Researcher: How does a nanobody grip a site where a helix, exposed strands and short loops mix charged side chains with small hydrophobic patches? The target is a nitroreductase family deazaflavin-dependent oxidoreductase from Actinomycetes.

Target sequence: MPANSAERNERIIASFRSHGGDVPLENFGKRLILLHHCGNVSGREYVTPLVALRDDEDTWFIAASAGGTERHPAWYLNLTARPRTTIETPDGVESVSVIDLDEPERSQAWAKFESPLHNVEHANFRSYQERTSRTIPVVALRRATEVPS

Starting nanobody: QVQLVESGGGSVQAGGSLRLSCAASGSTSSISNYGWFRQAPGKEREGVAALVIGHGLTYYANSVKGRFTVSLDNAKNTVYLQMNSLKPEDTALYYCAAIVGRARVGIVPEKFDYWGQGTQVTVSA

Co-folded model of the target and the binder:
């Protein structure tokens, strides 16, 4: 992991939290979430800023693109090892269920990431898939609803 | 309706410590965030610390990180601000605030629904 990526992520996280989820830095606006995930062995908590696309009011999609590298990012492995996590979003802090999408749902969600609306200064998801032979996973994060008792 | 009452303010010399308390009453089960804010004379109100109930998240202004700690006694509906290594720059009227409903990110004052009357903290050189 390059040191510049860690420092950039720290600046993005700080910007996100100081502006209530709006990130003026690099023109991200309200396109990001902060994904919380834990190392399976260490138990250490990590926070990773990611572009997230909404499916509806209760569902966010995130893509394990890692800029088109050949390995899945660590956050994907950490996240999918557990059934739930927390995300910070521009609309609030949410507990979410983690769903590693199977086909055809993965491909349908991935097509949303390839839309020109999301290929701006800070992300080019089509080029990421072109750089790698791995199928980029898409994870659905679904708002956990409280069960009445 | 939520009511918030701060206490624990006072005067202290630089390097000292104070613990502020904020007792919440009313519809406290609906509270999702507690926050501490401060306002010095002639300055805008600024966020100091916040706590998100049920998620284990806390937020701190950079100027207080490592010196201040926010905590909650949920059984007593009381949030605390432990202030250590106080500096003259920490002199301000300190407010407790709460959000009801959906939990929010950060310490953005416009997001807070209910506010206390404030407690004065004065730090002398």
């Amino acid at each position: 992991m390059p040191a510049n990526s860690a420092e950039r992520n720290e600046r993005i996280i700080a910007s996100f939290r100081s502006h209530g989820g709006d990130v003026p830095l690099e023109n991200f606006g309200k396109r990001l979430i902060l994904l919380h995930h834990c190392g399976n062995v260490s138990g250490r908590e990590y926070v990773t800023p990611l572009v997230a696309l909404r499916d509806d009011e209760d569902t966010w999609f995130i893509a394990a693109s890692a800029g088109g590298t050949e390995r899945h990012p660590a956050w994907y492995l950490n996240l999918t090892a557990r059934p739930r996590t927390t995300i910070e979003t521009p609309d609030g802090v949410e507990s979410v269920s983690v769903i590693d999408l199977d086909e055809p749902e993965r491909s349908q969600a991935w097509a949303k990431f390839e839309s020109p609306l999301h290929n701006v200064e800070h992300a080019n998801f089509r080029s990421y898939q072109e750089r790698t032979s791995r199928t980029i996973p898409v994870v659905a994060l679904r708002r956990a609803t409280e069960v009445p008792s | 309706q939520v009511q918030l009452v701060e206490s624990g303010g006072g005067s202290v010399q630089a390097g000292g410590s104070l613990r502020l308390s904020c007792a919440a009453s009313g519809s406290t089960s609906s509270i999702s965030n507690y926050g501490w804010f401060r306002q010095a004379p002639g300055k805008e109100r600024e966020g100091v610390a916040a706590l998100v109930i049920g998620h284990g998240l806390t937020y701190y202004a950079n100027s207080v990180k490592g010196r201040f700690t926010v905590s909650l006694d949920n059984a007593k509906n009381t949030v605390y601000l432990q202030m250590n290594s106080l500096k003259p720059e920490d002199t301000a009227l300190y407010y407790c605030a709460a959000i009801v409903g959906r939990a929010r990110v950060g310490i953005v004052p416009e997001k807070f629904d209910y506010w206390g009357q404030g407690t004065q903290v004065t730090v002398s050189a």

Modeller: It has to cover the patches while giving nearby polar groups suitable partners. Every structure and binding effect here is predicted by computation, with none measured at the bench. Numbering runs sequentially along each chain, without an antibody scheme.

Initially, the binder's CDR2 residues V52, H55, L57 and Y59 lie across the target's strands, around E88 and V93. In CDR3, R102 forms a salt bridge with target E94, A103 makes a backbone hydrogen bond with target V93, and V105 reaches target F16, R17 and E88. Each trial modifies the incumbent, the best design so far.

Researcher: Does G to D at position 106, in CDR3, impair binding?

Modeller: Yes, predicted binding is severely impaired. The glycine only grazes target R17, and with aspartate there is no reliable bound arrangement. Although an acid could pair with arginine, this spot may lack room for a side chain.

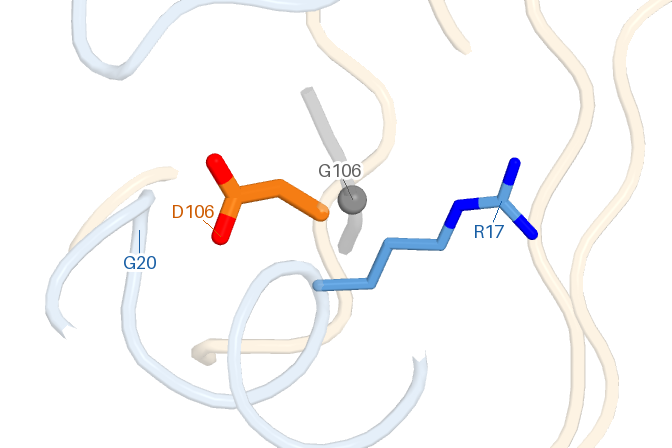
G to D at binder position 106 near target R17 and G20, with the old residue gray, the new one orange and target residues blue. Throughout, dashed lines are the polar contacts of just the one model drawn; a bond that most other predictions lack is treated as absent in the text.

Researcher: Summarise the binding consequence of G to R at position 106.

Modeller: Greatly reduced binding is predicted. The light touch on target R17 gives way to an uncertain complex. Both charges fare badly, which suggests a problem with space or backbone shape.

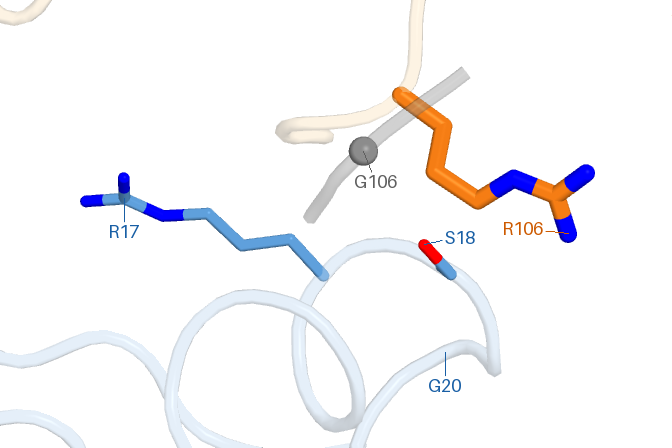
G to R at binder position 106, with target R17, S18 and G20.

Researcher: How does G to K at position 54, in CDR2, affect recognition of the target?

Modeller: Predicted recognition improves. The glycine has no persistent partner, whereas lysine reaches target E146 and forms a salt bridge. A long polar side chain plausibly suits this edge of the site, though that doesn't show the charge is responsible. K54 joins the incumbent.

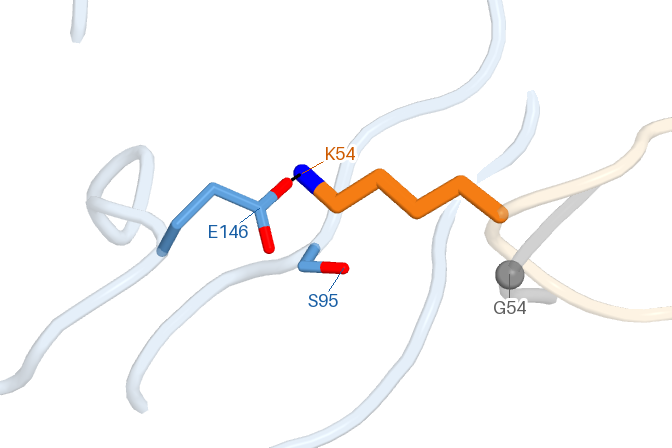
G to K at binder position 54, with target S95 and E146.

Researcher: If we make G to A at position 106, do we lose affinity?

Modeller: Yes, predicted affinity falls sharply. Glycine's slight contact with target R17 is replaced by no dependable placement of the binder. Alanine adds only a methyl group, so either the fit is very tight or the loop needs backbone angles that glycine adopts most easily.

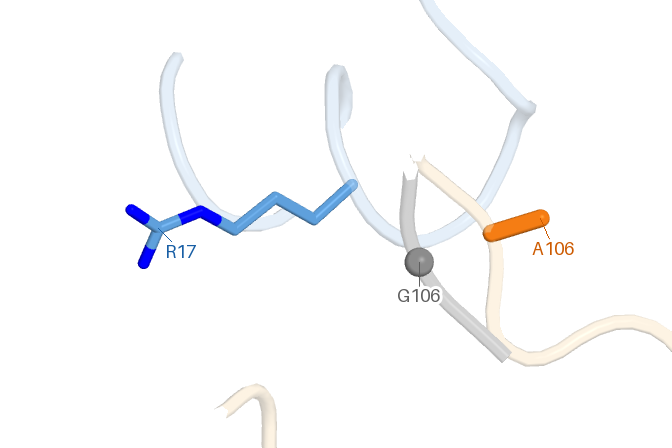
G to A at binder position 106, with target R17.

Researcher: What happens to binding when CDR2 carries L to I at position 57?

Modeller: Binding is predicted to improve, and I57 is carried forward. Leucine lies against target H36, E88 and V93, while isoleucine keeps H36 and E88 and leaves V93. The contacts alone don't explain the gain. Branching nearer the backbone may seat the same hydrophobic bulk better.

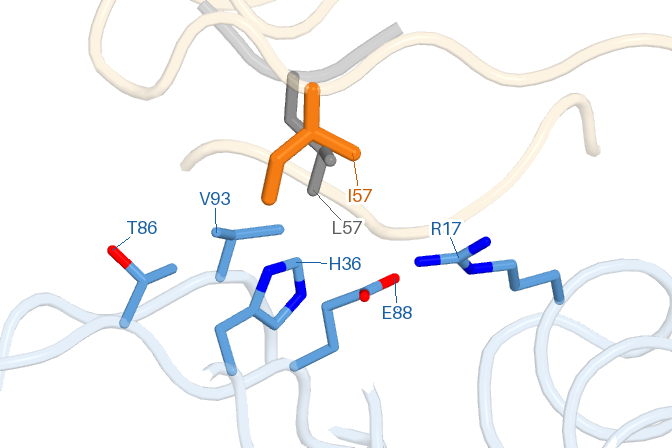
L to I at binder position 57, with target R17, H36, T86, E88 and V93.

Researcher: Evaluate the effect on affinity of A to I at position 103, in CDR3.

Modeller: Computed affinity decreases greatly. Alanine nestles against target V93 while their backbones hydrogen bond, and the isoleucine variant finds no convincing way to bind. Backbone pairing demands a close approach, which the larger side chain probably obstructs.

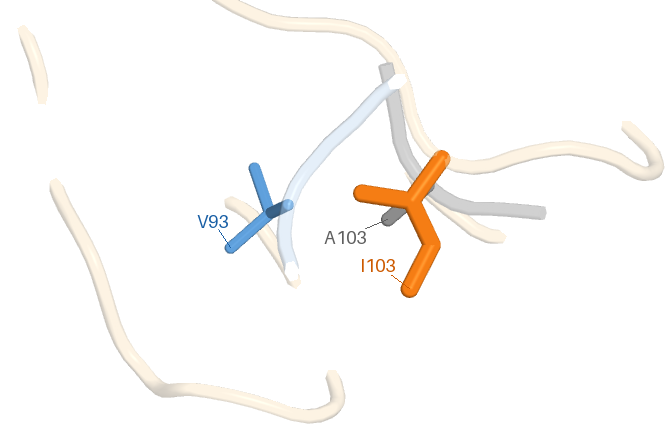
A to I at binder position 103, with target V93.

Researcher: Does V to L at position 108 together with K to H at position 111, both in CDR3, impair binding?

Modeller: No, the pair improves predicted binding, and both enter the incumbent. V108 skims target S18 and G20, and leucine extends that light contact to H19. K111 has no regular partner, while histidine just reaches target G20. Elsewhere, binder V105 gains contact with G20, and binder R104 loses a hydrogen bond to the backbone of target D91. The loop may settle better against the end of the helix, but neither substitution can be credited alone.

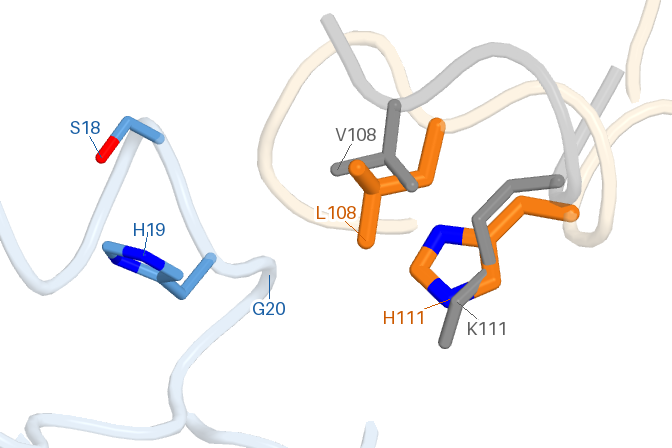
V to L at binder position 108 and K to H at position 111, with target S18, H19 and G20.

Researcher: Summarise what I to R at position 57 means for binding.

Modeller: Predicted binding is much reduced. Isoleucine rests against target H36 and E88, but arginine yields no trustworthy complex. Despite the nearby acid, a long, charged side chain seems a poor substitute for compact hydrophobic packing.

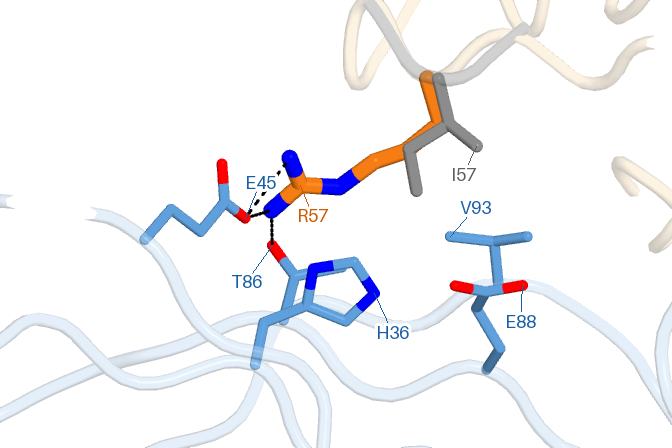
I to R at binder position 57, with target H36, E45, T86, E88 and V93.

Researcher: Could you help me understand how G to N at position 106 affects recognition?

Modeller: Recognition is expected to suffer badly. Where glycine brushes target R17, asparagine leaves the binder's position unresolved. It is neutral and often tolerates glycine-like backbone angles, so crowding looks plausible.

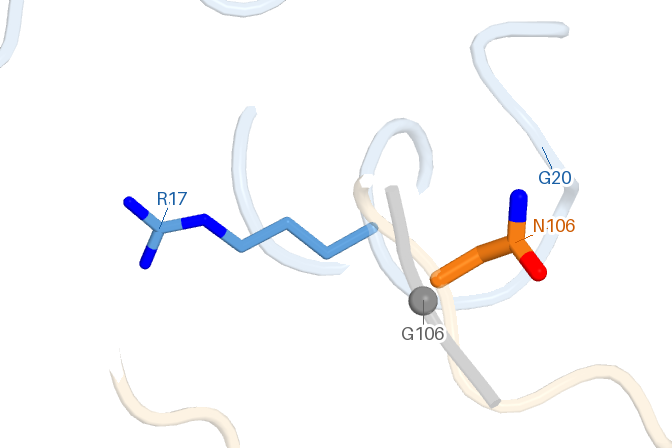
G to N at binder position 106, with target R17 and G20.

Researcher: If we make A to S at position 103 and R to S at position 104, both in CDR3, do we lose affinity?

Modeller: Yes, modelled affinity falls steeply. S103 hydrogen bonds to the backbone of target V93 but lacks alanine's packing against that residue. R104 lightly contacts the target from P90 through V93, while serine brushes only V93. Binder V105 gains target G92, but I57 loses target E88, and R102 loses both its salt bridge to target E94 and its proximity to the like-charged R143. The interface seems to shift, and either substitution could be responsible.

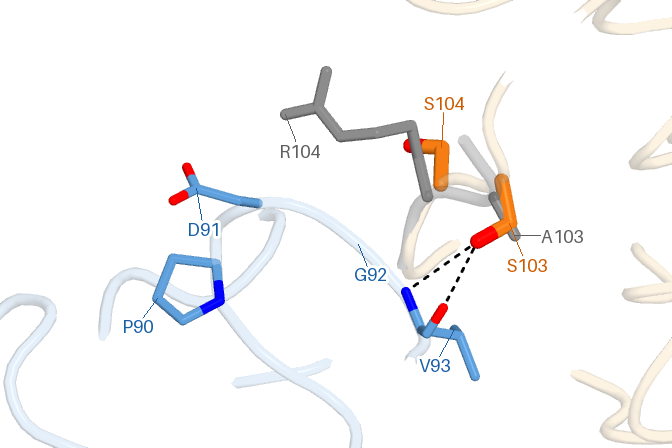
A to S at binder position 103 and R to S at position 104, with target P90, D91, G92 and V93.

Researcher: What happens to binding with V to Y at position 52, in CDR2?

Modeller: It deteriorates greatly in the prediction. Valine makes a hydrophobic contact with target V93, and tyrosine gives no credible docked structure. Binder H55 and A103 also crowd around V93, probably leaving too little space for another ring.

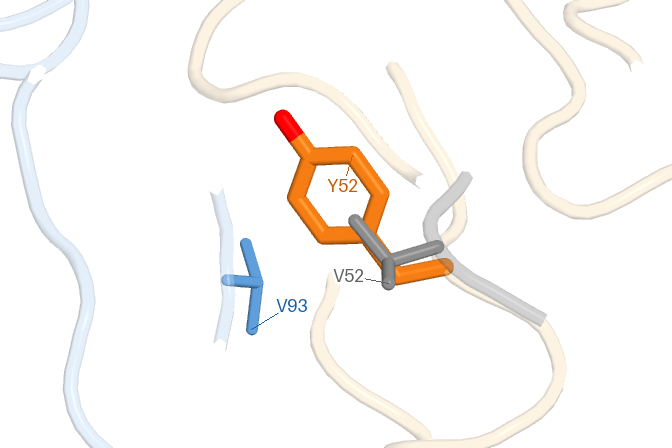
V to Y at binder position 52, with target V93.

Researcher: Evaluate the effect on affinity of Y to F at position 59, in CDR2.

Modeller: Predicted affinity decreases substantially. Both rings lie against target R17, but phenylalanine lacks the hydroxyl that hydrogen bonds to target E88. Binder A103 also loses its packing with target V93. Since only the hydroxyl is removed, its bond likely helps hold the interface in register.

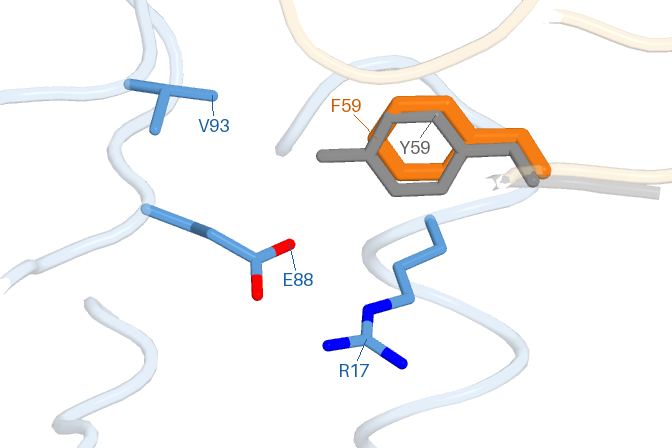
Y to F at binder position 59, with target R17, E88 and V93.

Researcher: Does I to A at position 57 combined with R to N at position 104 impair binding?

Modeller: Yes, heavily, according to the prediction. In the incumbent, I57 covers target H36 and E88, and R104 skirts target P90 through V93. The variant has no well-defined binding mode. Alanine may leave a gap over the strands, but its effect can't be separated from asparagine's.

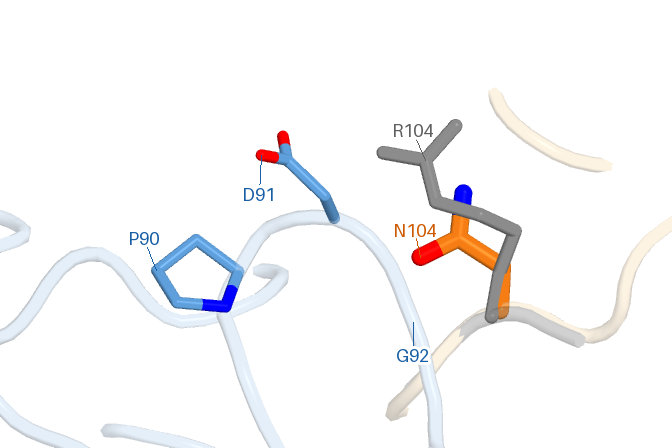
R to N at binder position 104, with target P90, D91 and G92.

Researcher: Summarise the binding consequence of I to T at position 57.

Modeller: Much weaker binding is expected. Isoleucine's seat on target H36 and E88 gives way to an unreliable complex. Threonine shares the branching but is shorter and polar, so branching apparently needs hydrophobic bulk to go with it.

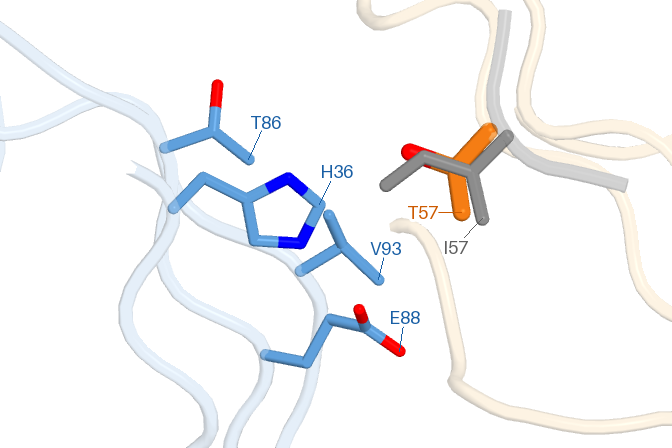
I to T at binder position 57, with target H36, T86, E88 and V93.

Researcher: How is recognition affected by G to E at position 106 with L to G at position 108?

Modeller: Predicted recognition suffers greatly. The original residues make glancing contacts along target R17 to G20, and the variant cannot be placed with confidence. The other results at 106 make glutamate a suspect, but losing leucine may also contribute.

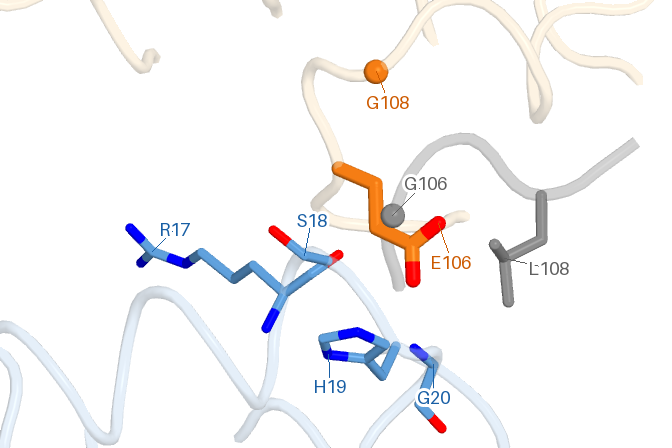
G to E at binder position 106 and L to G at position 108, with target R17, S18, H19 and G20.

Researcher: If we make G to V at position 106, do we lose affinity?

Modeller: Yes, computed affinity drops a long way. Glycine sits just within reach of target R17, and valine produces no dependable complex. Its branching takes up space and restricts the backbone, either of which could disturb this loop.

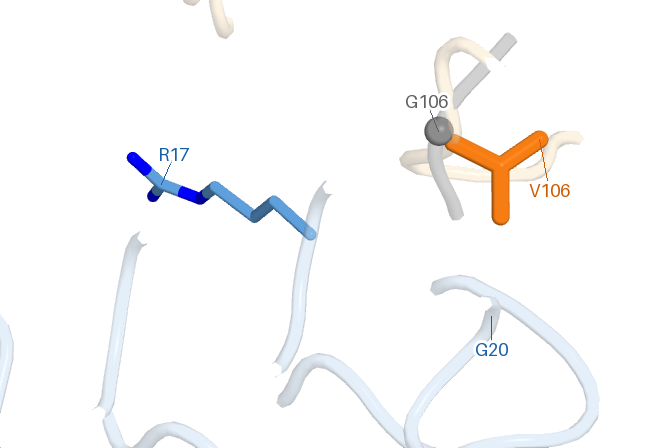
G to V at binder position 106, with target R17 and G20.

Researcher: What happens to binding when CDR3 carries V to L at position 105?

Modeller: Binding is predicted to deteriorate sharply. Valine fits among target F16, R17, G20 and E88. Leucine keeps F16, R17 and G20 but trades E88 for P90, while binder V52 and A103 lose their packing against target V93. The longer side chain may prop the binder away from that strand.

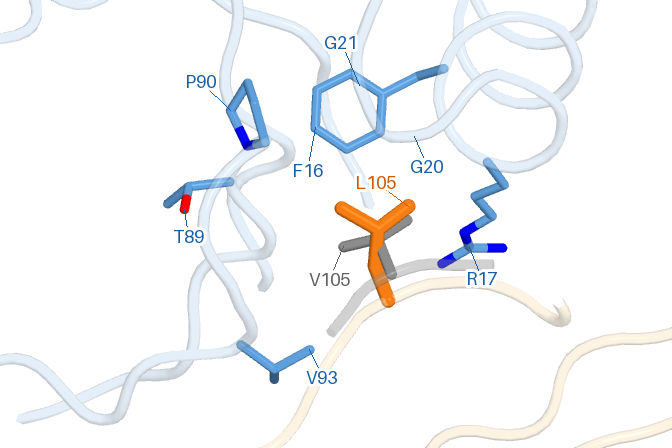
V to L at binder position 105, with target F16, R17, G20, G21, T89, P90 and V93.

Researcher: Evaluate the effect of K to Q at position 54 on affinity.

Modeller: There is no discernible effect on predicted affinity, so the incumbent keeps lysine. In this background K54 merely brushes target S95, as does glutamine. The earlier salt bridge to target E146 is absent, and positive charge here appears dispensable.

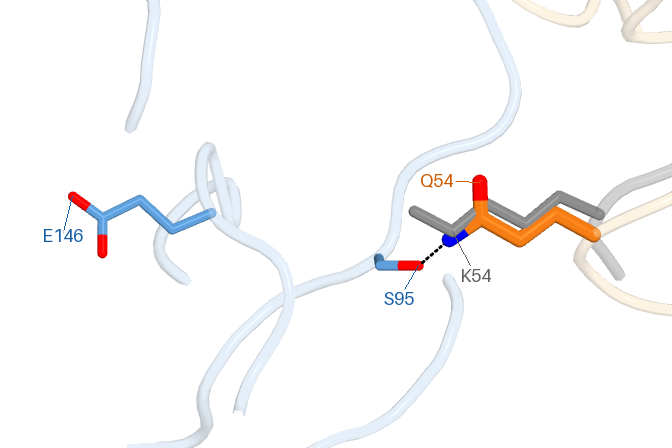
K to Q at binder position 54, with target S95 and E146.

Researcher: Which design is best overall?

Modeller: The one carrying G to K at position 54, L to I at position 57, V to L at position 108 and K to H at position 111. It is predicted to bind far better than the start, with a confidently modelled interface.

Final nanobody: QVQLVESGGGSVQAGGSLRLSCAASGSTSSISNYGWFRQAPGKEREGVAALVIKHGITYYANSVKGRFTVSLDNAKNTVYLQMNSLKPEDTALYYCAAIVGRARVGILPEHFDYWGQGTQVTVSA

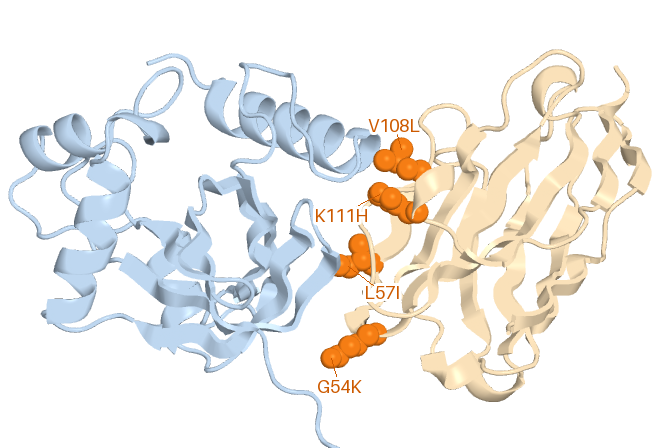
The whole final complex, with the target pale blue, the binder pale orange and side chains that differ from the start as orange spheres.

Researcher: What does this target want from a binder?

Modeller: The predictions favor a close fit of modest hydrophobic side chains, located by hydrogen bonds. On the binder, that means valine at 52 and alanine at 103 against target V93, isoleucine at 57 over target H36 and E88, and valine at 105 beside target F16 and R17. Tyrosine at 59 supplies a hydroxyl for target E88, and glycine is favored at 106 over every replacement tried.

Binder H55 hydrogen bonds to target S95 and R102 pairs with target E94, though neither is varied. At the edges, lysine and glutamine serve about equally at 54, and L108 and H111 are favored as a pair.

The predictions argue against enlarging 52, 103 or 105, putting arginine or threonine at 57, removing the hydroxyl at 59, or adding a side chain at 106, even one whose charge complements the target.